# Mutational notes on a two-helix minibinder for a bacterial response regulator

## Sequences and site

The target is a two-component response regulator from Rhodospirillales, possibly one domain of it.

Target sequence: MRILLIEDDKNVVSFVLKGMREAGHNVIHAESAQAGRERAARESFDVIILDRMLPEKEDGLVLLSHLRAQKIETPVLILSGLGEPTNKVAGLRAGGDDYLAKPFAFSELLARVEGLARRGGITRSA

Starting binder, 65 residues: SSEEEKLDRAARIWQEAGLKAQRAERELYRRYKENGVSEEEYEEWLLEVFRKIYEELKRRKRKVQ

Predicted starting complex, target first:
């Protein structure tokens, strides 16, 4: 499947890219909210992995609100950090479909991403 | 290479912390399911455990850098 990863932490990016590619998924990486927004507006993705904790000028929840306002309904998995309050309700209120607190094991990320893709990827003819 | 080795070590440390967090989440969920505590109490306790694991993760990453 095609996955958009919006994350600026190189260690998280390397961890996610390596694991998802080994699982047979195509991952497009965006280092900023703006790059992620541009990619999501121009391309179709099965799932978006969106870090809530982007640099101070880029709030992941604000990006999510913009995507939804543009009628982009791609399933979104919110990543959160332990240095900030994690609130599943806040993520869902901003249009998120699921959340995963940091740190996470790769199997947790994969299971949630594949679960979200099944909801968004169900064929209509079947 | 030294840079590739550092990234590999960081990934293992992250994975170990993630597995620790996963096991804690499963155990806390089982206990709260059995004891009838509110979902809010379960989530607050889970965040506290994750904070502790994350602080250990940060210490370990500094040591290998």
């Amino acid at each position: 499947m095609r996955i958009l990863l919006i994350e600026d932490d190189k260690n998280v990016v390397s961890f996610v890219l390596k694991g998802m590619r080994e699982a047979g998924h195509n991952v497009i990486h965006a280092e900023s909210a703006q790059a992620g927004r541009e990619r999501a507006a121009r391309e179709s993705f099965d799932v978006i992995i969106l870090d809530r904790m982007l640099p101070e000028k880029e709030d992941g929840l604000v990006l999510l609100s913009h995507l939804r306002a543009q009628k982009i309904e791609t399933p979104v998995l919110i990543l959160s950090g332990l240095g900030e309050p994690t609130n599943k309700v806040a993520g869902l209120r901003a249009g998120g479909d699921d959340y995963l607190a940091k740190p996470f094991a790769f199997s947790e990320l994969l299971a949630r991403v594949e679960g979200l893709a099944r909801r968004g990827g169900i064929t209509r003819s079947a | 290479s030294s840079e590739e080795e550092k990234l590999d070590r960081a990934a293992r440390i992250w994975q170990e912390a993630g597995l620790k967090a996963q096991r804690a989440e499963r155990e806390l969920y089982r206990r709260y399911k059995e004891n009838g505590v509110s979902e809010e109490e379960y989530e607050e306790w889970l965040l506290e455990v994750f904070r502790k694991i994350y602080e250990e993760l940060k210490r370990r990453k500094r040591k290998v850098q």

All structures and all effects on binding described here are predicted in silico; none is measured.

The site on the target combines a helix (Asn11, Val12, Ser14, Phe15, Lys18), a loop at Leu82 and Gly83, and the stretch from Ala101 to Glu108. It is largely hydrophobic, with Lys18 and Glu108 as charged points.

The binder meets it with two helices. On helix 1, Asp8 forms a salt bridge with the target's Lys18, Trp14 covers Val12, Phe15 and the loop from Lys102 to Phe104, and Gln15 hydrogen-bonds to the backbone of Phe106. Glu25 lies near Glu108, a pairing of like charges. On helix 2, Phe50 rests against Ala101, and Tyr54 against Leu82 and Pro103.

Each mutant is compared with the parent, the best design so far. A mutant predicted to bind better becomes the new parent; otherwise its mutations are dropped.

## Ala17 to Asp, Leu47 to Gly

Ala17, on helix 1, sits against the target's Pro103. Leu47, on helix 2, has no lasting contact with the target. It is the double mutant whose binding is assessed here, and that binding is predicted to be far weaker than the parent's. No reliable bound pose emerges, so there are no new contacts to describe. Asp probably suits position 17 poorly, because it brings a charge to a small hydrophobic contact. The parent is unchanged.

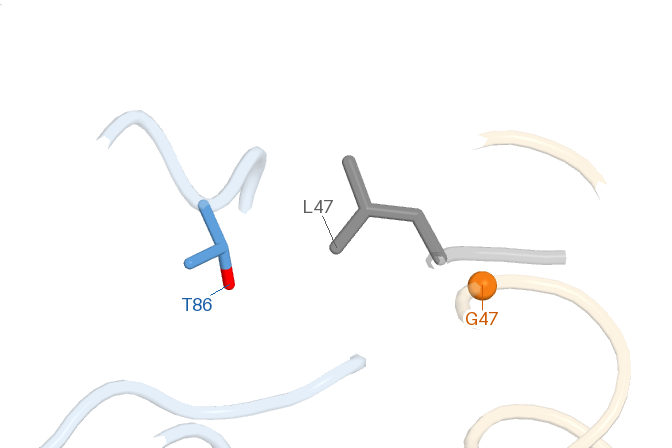
Close-up of Leu47 to Gly laid onto the parent's pose, with the old side chain in gray, the new one in orange and the target's Thr86 in blue. These views use one predicted model apiece and draw its polar contacts as dashes; some don't hold up in repeat predictions, and the text doesn't count them.

## Leu19 to Arg, Glu25 to Asp, Arg51 to Tyr

In the parent, Leu19 lies on the target's Ala105, Glu25 is close to Glu108, and Arg51 on helix 2 only grazes Leu82. What the three mutations do together is weaken predicted binding, by a large margin. The model finds no dependable placement. Arg19 puts a charge where a hydrophobic side chain met alanine, a likely handicap, while Asp25 keeps the negative charge near Glu108. The parent stays.

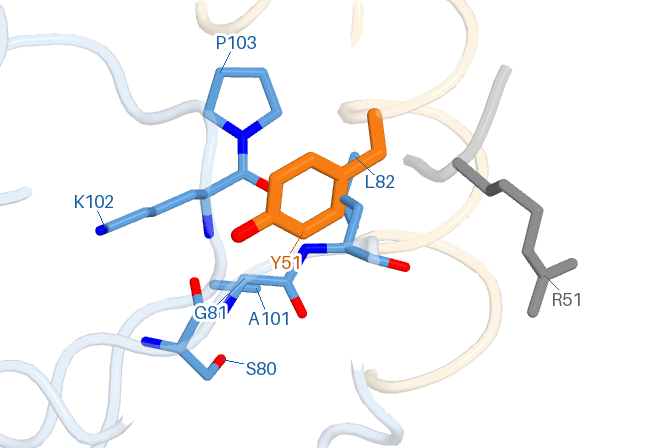
Close-up of Arg51 to Tyr laid onto the parent's pose, near the target's Leu82, Ala101, Lys102 and Pro103.

## Leu19 to Ile, Gln22 to Tyr

Leu19 again starts on the target's Ala105, and Gln22, further along helix 1, touches Glu108. Computed against the parent, the outcome is strongly negative for binding. Again no trustworthy pose is available. Ile is as hydrophobic as Leu, so the contacts alone do not explain so large a drop. Neither mutation is kept.

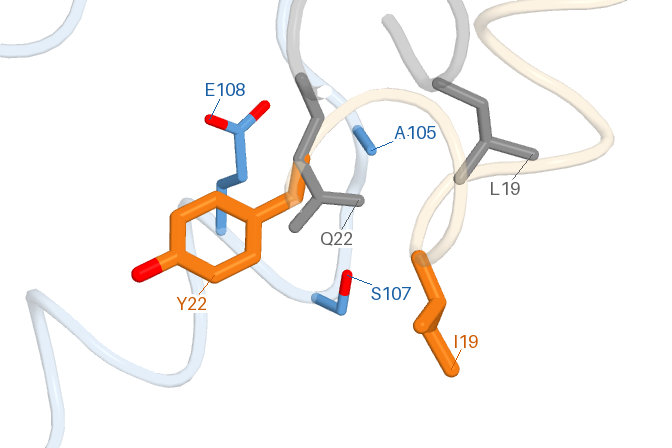
Close-up of Gln22 to Tyr and Leu19 to Ile laid onto the parent's pose, near the target's Ala105, Ser107 and Glu108.

## Leu7 to Ser, Ala17 to Tyr, Gln22 to Lys

Leu7, near the start of helix 1, lightly touches the target's Asn11 and Ser14. Ala17 and Gln22 sit at Pro103 and Glu108. With these mutations, the binder is predicted to bind the target much less tightly, and its position cannot be modelled with confidence. Lys22 carries a charge opposite to that of Glu108, so charge at that position does not account for the loss. Tyr17 is far larger than Ala and may crowd Pro103. The parent is retained.

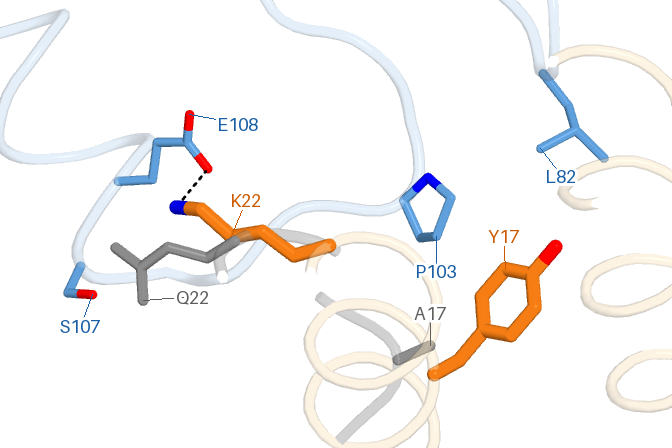
Close-up of Gln22 to Lys and Ala17 to Tyr, near the target's Leu82, Pro103, Ser107 and Glu108.

## Leu19 to Tyr, Glu43 to Gln, Phe50 to Leu

Leu19 covers the target's Ala105 and Phe50 covers Ala101, while Glu43 on helix 2 has no stable contact. It is the triple mutant that is assessed here, and its predicted binding is far weaker than the parent's. No usable pose remains. Leu50 stays hydrophobic but loses the aromatic ring, which may matter against Ala101; the three changes cannot be separated. All are dropped.

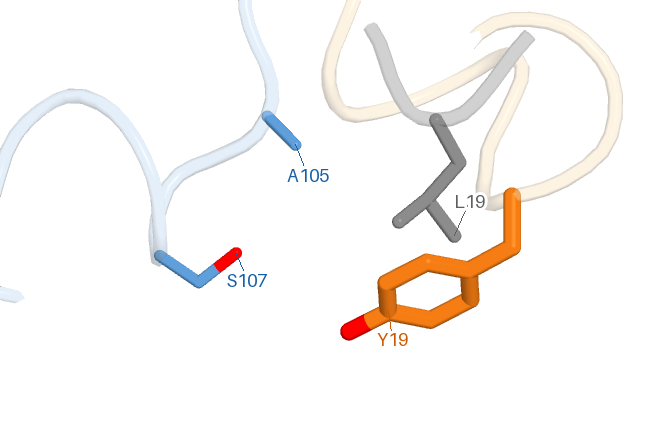
Close-up of Leu19 to Tyr laid onto the parent's pose, near the target's Ala105 and Ser107.

## Gln15 to Phe, Ala17 to Gln, Phe50 to Ile

Gln15 touches the target's Phe15 and Ala105 and hydrogen-bonds to the backbone of Phe106. Ala17 and Phe50 hold their places at Pro103 and Ala101. What this combination does to predicted binding is weaken it greatly. The binder's placement is lost. The binder's new Phe15 has no polar group to replace the hydrogen bond, a probable part of the cost. The parent continues unchanged.

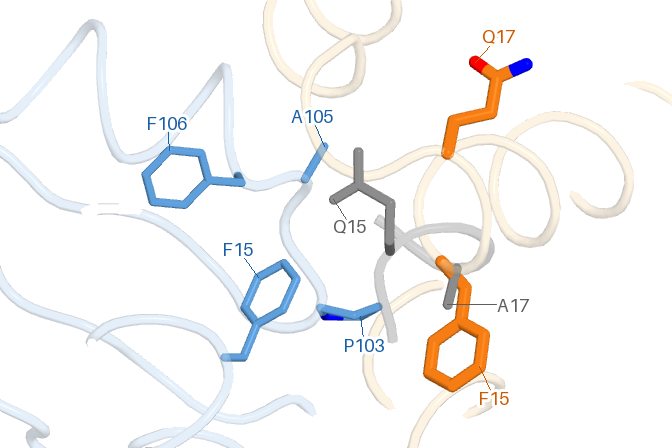
Close-up of Gln15 to Phe and Ala17 to Gln laid onto the parent's pose, near the target's Phe15, Pro103, Ala105 and Phe106.

## Glu25 to Asp, Leu47 to Ile, Phe50 to Asp

Glu25 faces the like charge of the target's Glu108, Leu47 has no steady partner, and Phe50 rests on Ala101. Computed against the parent, the outcome is again heavily negative for binding, without a credible pose. Asp50 replaces an aromatic ring with a charge at a hydrophobic contact, a plausible cause, though not an isolated one. The parent remains.

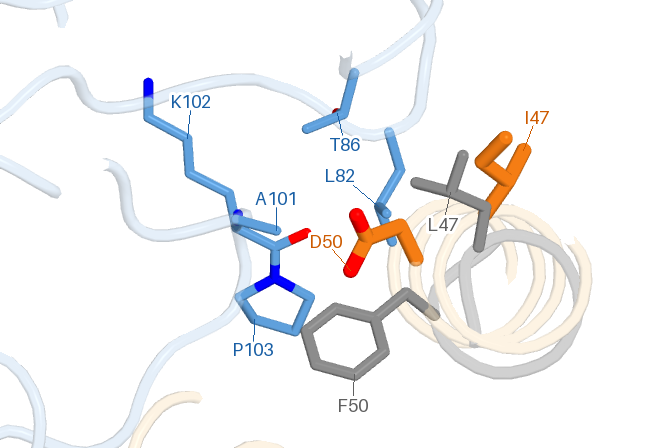
Close-up of Phe50 to Asp and Leu47 to Ile laid onto the parent's pose, near the target's Leu82, Thr86, Ala101, Lys102 and Pro103.

## Leu7 to Phe, Gly18 to Met, Tyr54 to Phe

Leu7 brushes the target's Asn11 and Ser14. Gly18, on helix 1, lightly touches Pro103, Phe104, Ala105 and Glu108, and Tyr54 sits on Leu82 and Pro103. With these mutations, the binder is predicted to bind much less tightly, and no firm pose is recovered. Gly18 has no side chain and lies close to several target residues, so the bulk of Met may not fit there. None of the three is carried forward.

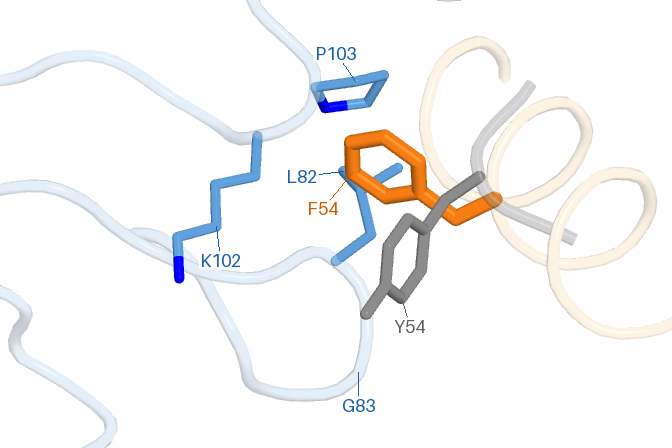
Close-up of Tyr54 to Phe laid onto the parent's pose, near the target's Leu82, Gly83, Lys102 and Pro103.

## Trp14 to Gln, Leu19 to Phe

Trp14 spans the target's Val12, Phe15, Lys102, Pro103 and Phe104, with a hydrogen bond to the backbone of Phe104. Leu19 lies on Ala105. It is this double mutant's binding that is assessed, and it is predicted to be far weaker than the parent's. No interface can be described with confidence. Gln14 lacks an aromatic surface for this hydrophobic patch, which probably contributes. The parent is kept.

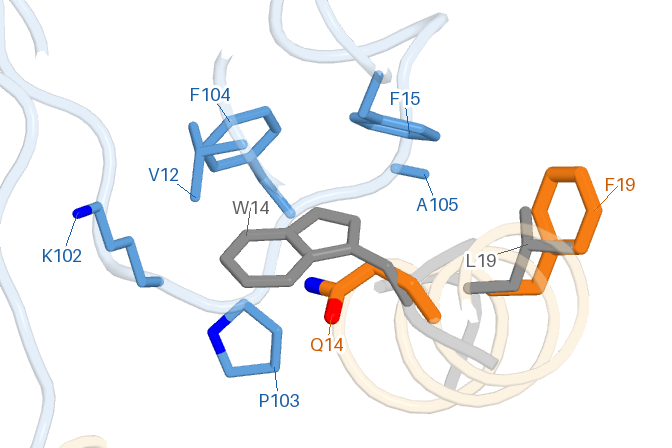
Close-up of Trp14 to Gln and Leu19 to Phe laid onto the parent's pose, near the target's Val12, Phe15, Lys102, Pro103, Phe104 and Ala105.

## Leu7 to Asn, Trp14 to Tyr, Leu47 to Phe

The parent still has Leu7 grazing the target's Asn11 and Ser14, Trp14 across the central patch, and Leu47 without a steady contact. What these mutations do together is strengthen predicted binding. Tyr14 keeps Val12, Phe15, Pro103 and Phe104 but gives up Lys102 and the hydrogen bond, Phe47 reaches Leu82 and Gly83, and Asn7 has no lasting contact. The added hydrophobic contact from Phe47 may help, although no single mutation is isolated. All three enter the new parent.

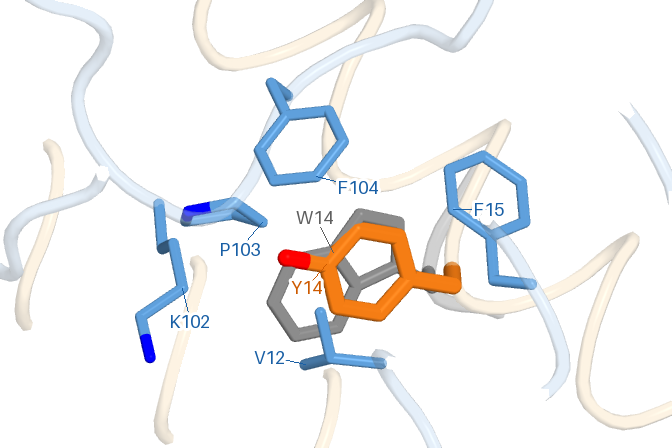
Close-up of Trp14 to Tyr, near the target's Val12, Phe15, Lys102, Pro103 and Phe104.

## Ala11 to Asn, Tyr32 to Lys

Ala11, on helix 1, just reaches the target's Phe15. Tyr32, at the far end of that helix, touches nothing on the target. Computed against the parent, the outcome is positive for binding. The binder's Asn11 now hydrogen-bonds to Ser14 and to the backbone of Phe15, and also lies against Phe15; Lys32 remains without contact. The polar side chain of Asn11 is the likelier source of the gain, but the pair is not separated. Both mutations are carried forward.

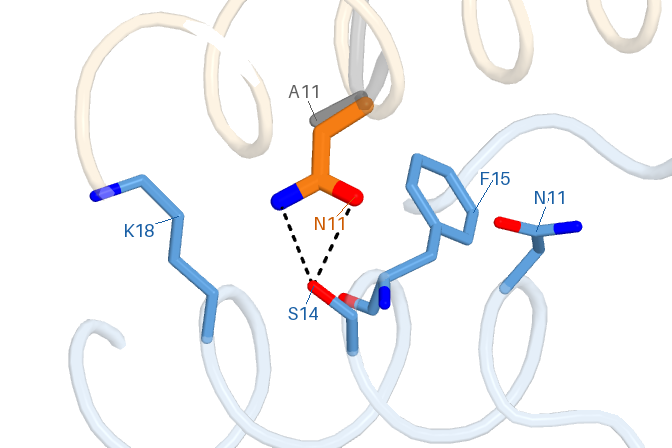
Close-up of Ala11 to Asn, near the target's Asn11, Ser14, Phe15 and Lys18.

## Ala10 to Ile, Lys52 to Glu

Neither Ala10 on helix 1 nor Lys52 on helix 2 has a steady contact in the parent. With both mutated, the binder is predicted to bind the target much less tightly. Ile10 gains contact with the target's Asn11, Glu52 still touches nothing, and the binder's own Asn11 loses both hydrogen bonds. That loss may contribute, but the contacts do not clearly explain the size of the drop. The parent stays as it was.

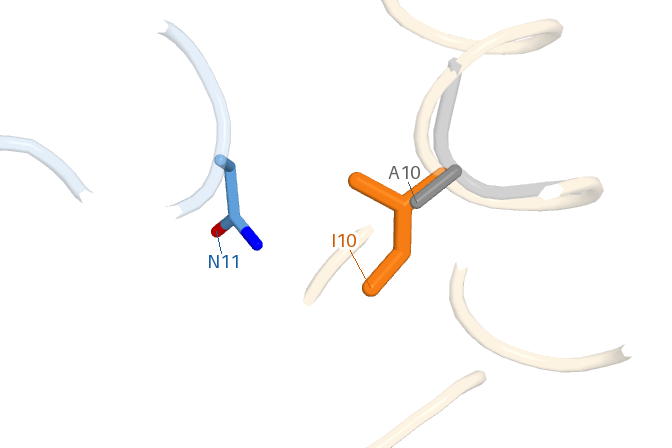
Close-up of Ala10 to Ile, near the target's Asn11.

## Ala10 to Ile, Phe47 to Ile, Phe50 to Tyr

Ala10 is without a steady contact, Phe47 rests on the target's Gly83, and Phe50 on Ala101 and Lys102. It is the triple mutant that is assessed here, and its binding is predicted to be on par with the parent's. Ile10 meets the target's Asn11, and Tyr50 adds Leu82 and Pro103 to its contacts, while Leu57 also reaches Pro103. Against this, Ile47 makes only light contact, the binder's Asn11 loses its bond to Ser14, and Lys61 leaves the target's Asn11. Gains and losses seem to offset one another. The parent is not replaced.

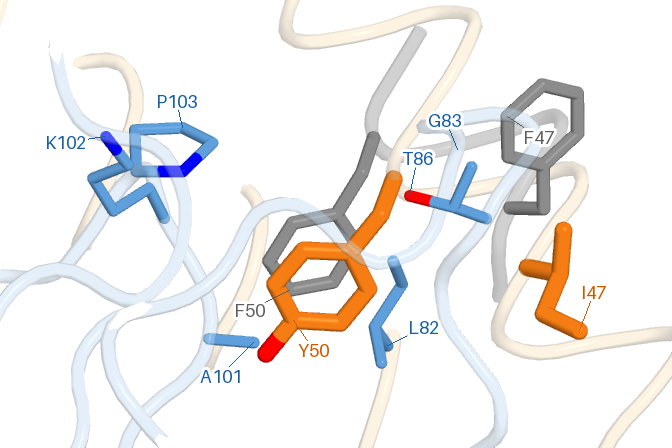
Close-up of Phe50 to Tyr and Phe47 to Ile, near the target's Leu82, Gly83, Thr86, Ala101, Lys102 and Pro103.

## Asn7 to Gln, Ala10 to Ile, Gln15 to Asn

Asn7 grazes the target's Ser14, Ala10 has no steady contact, and Gln15 holds Phe15, Ala105 and the backbone of Phe106. What this set does to predicted binding is strengthen it. Gln7 now hydrogen-bonds to Ser14, probably helped by its longer side chain, and Asn15 preserves every contact of Gln15. Ile10 only skims the target's Asn11. The binder's Asn11 loses both hydrogen bonds here too, so that loss alone cannot explain the poor Ala10 and Lys52 double mutant. All three mutations join the parent.

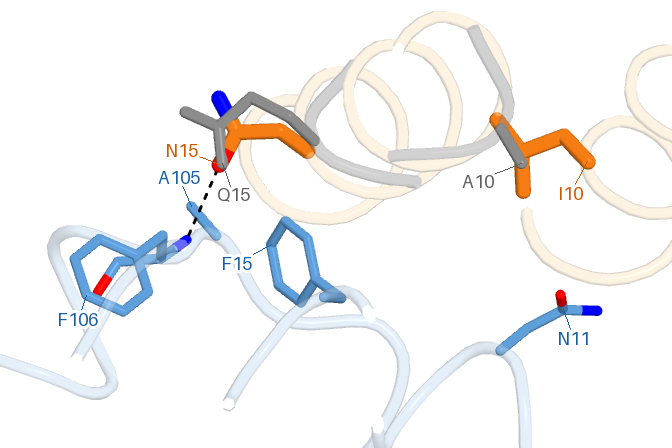
Close-up of Gln15 to Asn and Ala10 to Ile, near the target's Asn11, Phe15, Ala105 and Phe106.

## Asn15 to Thr, Ala17 to Glu

Asn15 touches the target's Phe15 and Ala105 and bonds to the backbone of Phe106; Ala17 is at Pro103. Computed against the parent, the outcome is strongly negative for binding, and the pose is no longer reliable. Glu17, like Asp17 earlier, sets a negative charge against Pro103, a likely but unisolated fault. Neither mutation is kept.

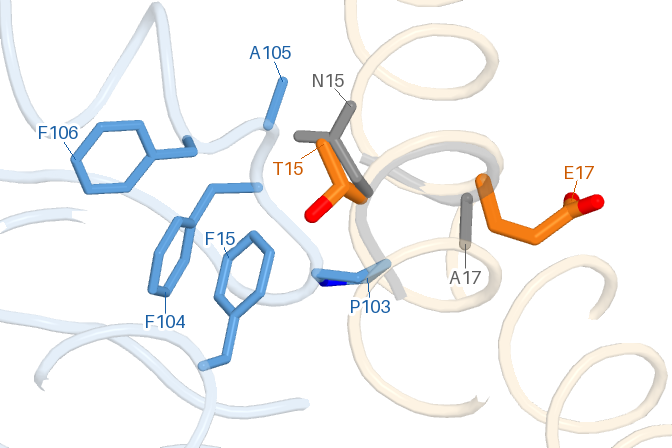
Close-up of Asn15 to Thr and Ala17 to Glu laid onto the parent's pose, near the target's Phe15, Pro103, Phe104, Ala105 and Phe106.

## Phe47 to Ile, Tyr54 to Met, Lys61 to Ile

On helix 2, Phe47 covers the target's Leu82 and Gly83, Tyr54 covers Leu82, and Lys61 grazes Asn11. With these mutations, the binder is predicted to bind the target more tightly. Ile47 keeps both of its contacts, Met54 moves to Lys102 and Pro103, and Ile61 still makes slight contact. The binder's Asn11 recovers its hydrogen bonds to Ser14 and the Phe15 backbone, while Asn15 leaves Ala105. Hydrophobic Met54 against Pro103 and the recovered bonds may both contribute. All three mutations are carried forward.

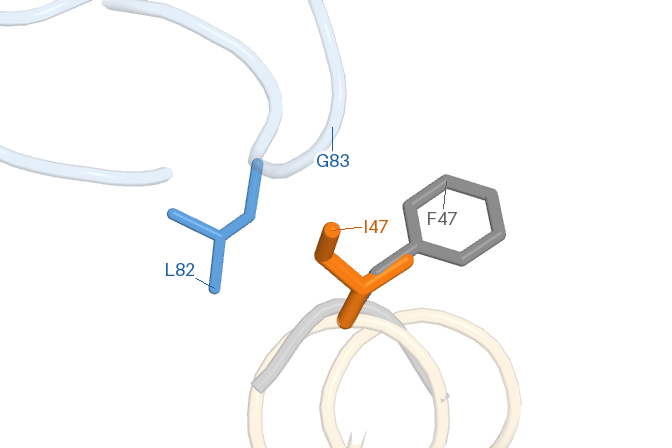
Close-up of Phe47 to Ile, near the target's Leu82 and Gly83.

## Gln7 to Glu, Asn11 to Phe, Phe50 to Tyr

Gln7 bonds to the target's Ser14, the binder's Asn11 bonds to Ser14 and the Phe15 backbone, and Phe50 covers Leu82 and Ala101. It is this triple mutant's binding that is assessed, and it is predicted to match the parent's. Glu7 merely skims Ser14 and Lys18. The binder's Phe11 gives up the hydrogen bonds but spreads over Phe15, Lys18, Gly19 and Phe106, and Tyr50 adds Lys102 and Pro103. Hydrophobic contact appears to make up for lost polar contact. The parent remains in place.

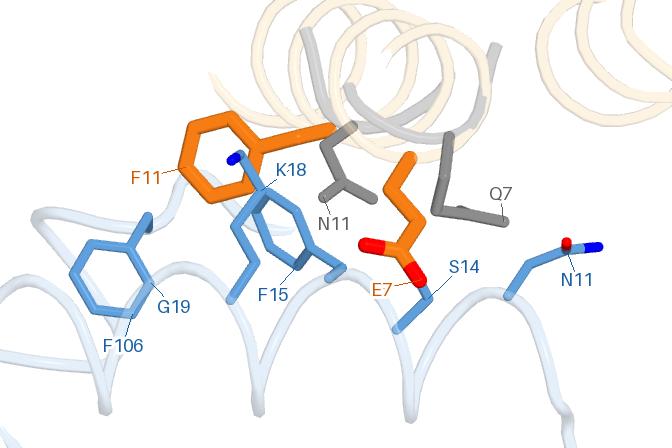
Close-up of Asn11 to Phe and Gln7 to Glu, near the target's Asn11, Ser14, Phe15, Lys18, Gly19 and Phe106.

## Ala17 to Tyr, Ala21 to Phe, Phe50 to Tyr

Ala17 sits on the target's Pro103, Ala21 on helix 1 only brushes it, and Phe50 covers Leu82 and Ala101. What these mutations do together is weaken predicted binding, plainly but not drastically. Phe21 reaches Leu82, and Tyr50 touches Gly81, Leu82 and Pro103 with a hydrogen bond to the Leu82 backbone. Yet Tyr17 hardly meets Pro103, Ile47 loses Leu82, and Met54 loses Lys102. The larger side chains may displace contacts already in place. The mutations are dropped.

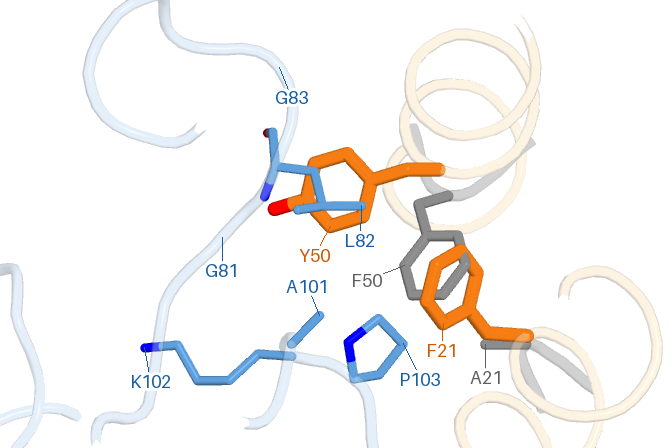
Close-up of Phe50 to Tyr and Ala21 to Phe, near the target's Gly81, Leu82, Gly83, Ala101, Lys102 and Pro103.

## The final design

The best design is therefore the Phe47, Tyr54 and Lys61 triple mutant, with all the mutations it inherits. Relative to the start it carries Leu7 to Gln, Ala10 to Ile, Ala11 to Asn, Trp14 to Tyr, Gln15 to Asn, Tyr32 to Lys, Leu47 to Ile, Tyr54 to Met and Lys61 to Ile. Its predicted binding is far stronger than that of the starting design.

Final binder sequence: SSEEEKQDRINRIYNEAGLKAQRAERELYRRKKENGVSEEEYEEWLIEVFRKIMEELKRRIRKVQ

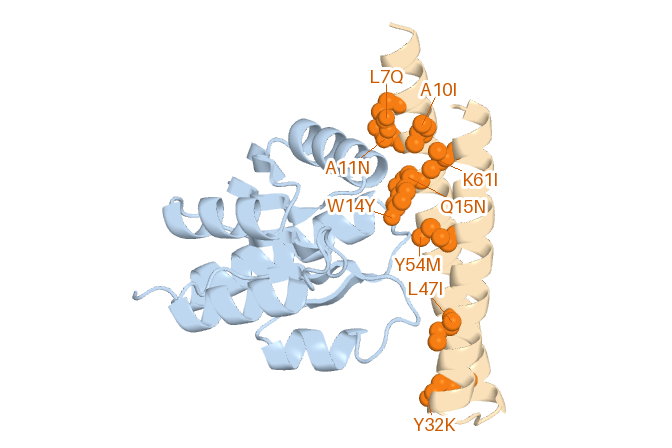
The whole final complex, with the target in pale blue, the binder in pale orange and the side chains that differ from the start as orange spheres.

## What this target wants from a binder

The predictions favor a helix 1 that mixes polar and hydrophobic contacts. Asp8 keeps its salt bridge with the target's Lys18 throughout and is never varied. Position 7 does well with Gln, which can bond to Ser14. Position 11 suits Asn, though Phe appears in a mutant of equal predicted strength. Position 14 favors an aromatic residue over the target's Val12, Phe15, Pro103 and Phe104: Tyr serves, while Gln appears only in a failed pair. Position 15 favors an amide, Gln or Asn, that bonds to the Phe106 backbone.

Position 17 is best left as small Ala against Pro103; every set with Asp, Glu, Gln or Tyr there loses predicted binding. Leu19 also seems worth keeping on Ala105, since no set that replaces it succeeds, although it is never changed alone.

Helix 2 supplies hydrophobic cover. Position 47 accepts Ile or Phe near Leu82 and Gly83, and Met54 suits Lys102 and Pro103. Position 50 favors an aromatic residue: sets with Leu, Ile or Asp fall sharply, while those with Tyr range from equal to weaker.

The things to avoid are charge against Pro103 or Ala101 and added bulk at positions 17 and 18. Because the mutations came in groups, these remain leanings. Ile10 shows why: it appears in sets with worse, equal and better predicted binding, so its effect depends on its companions or is masked by them. Glu25 still lies near the target's Glu108, a mismatch that only Asp, of the same charge, has tested.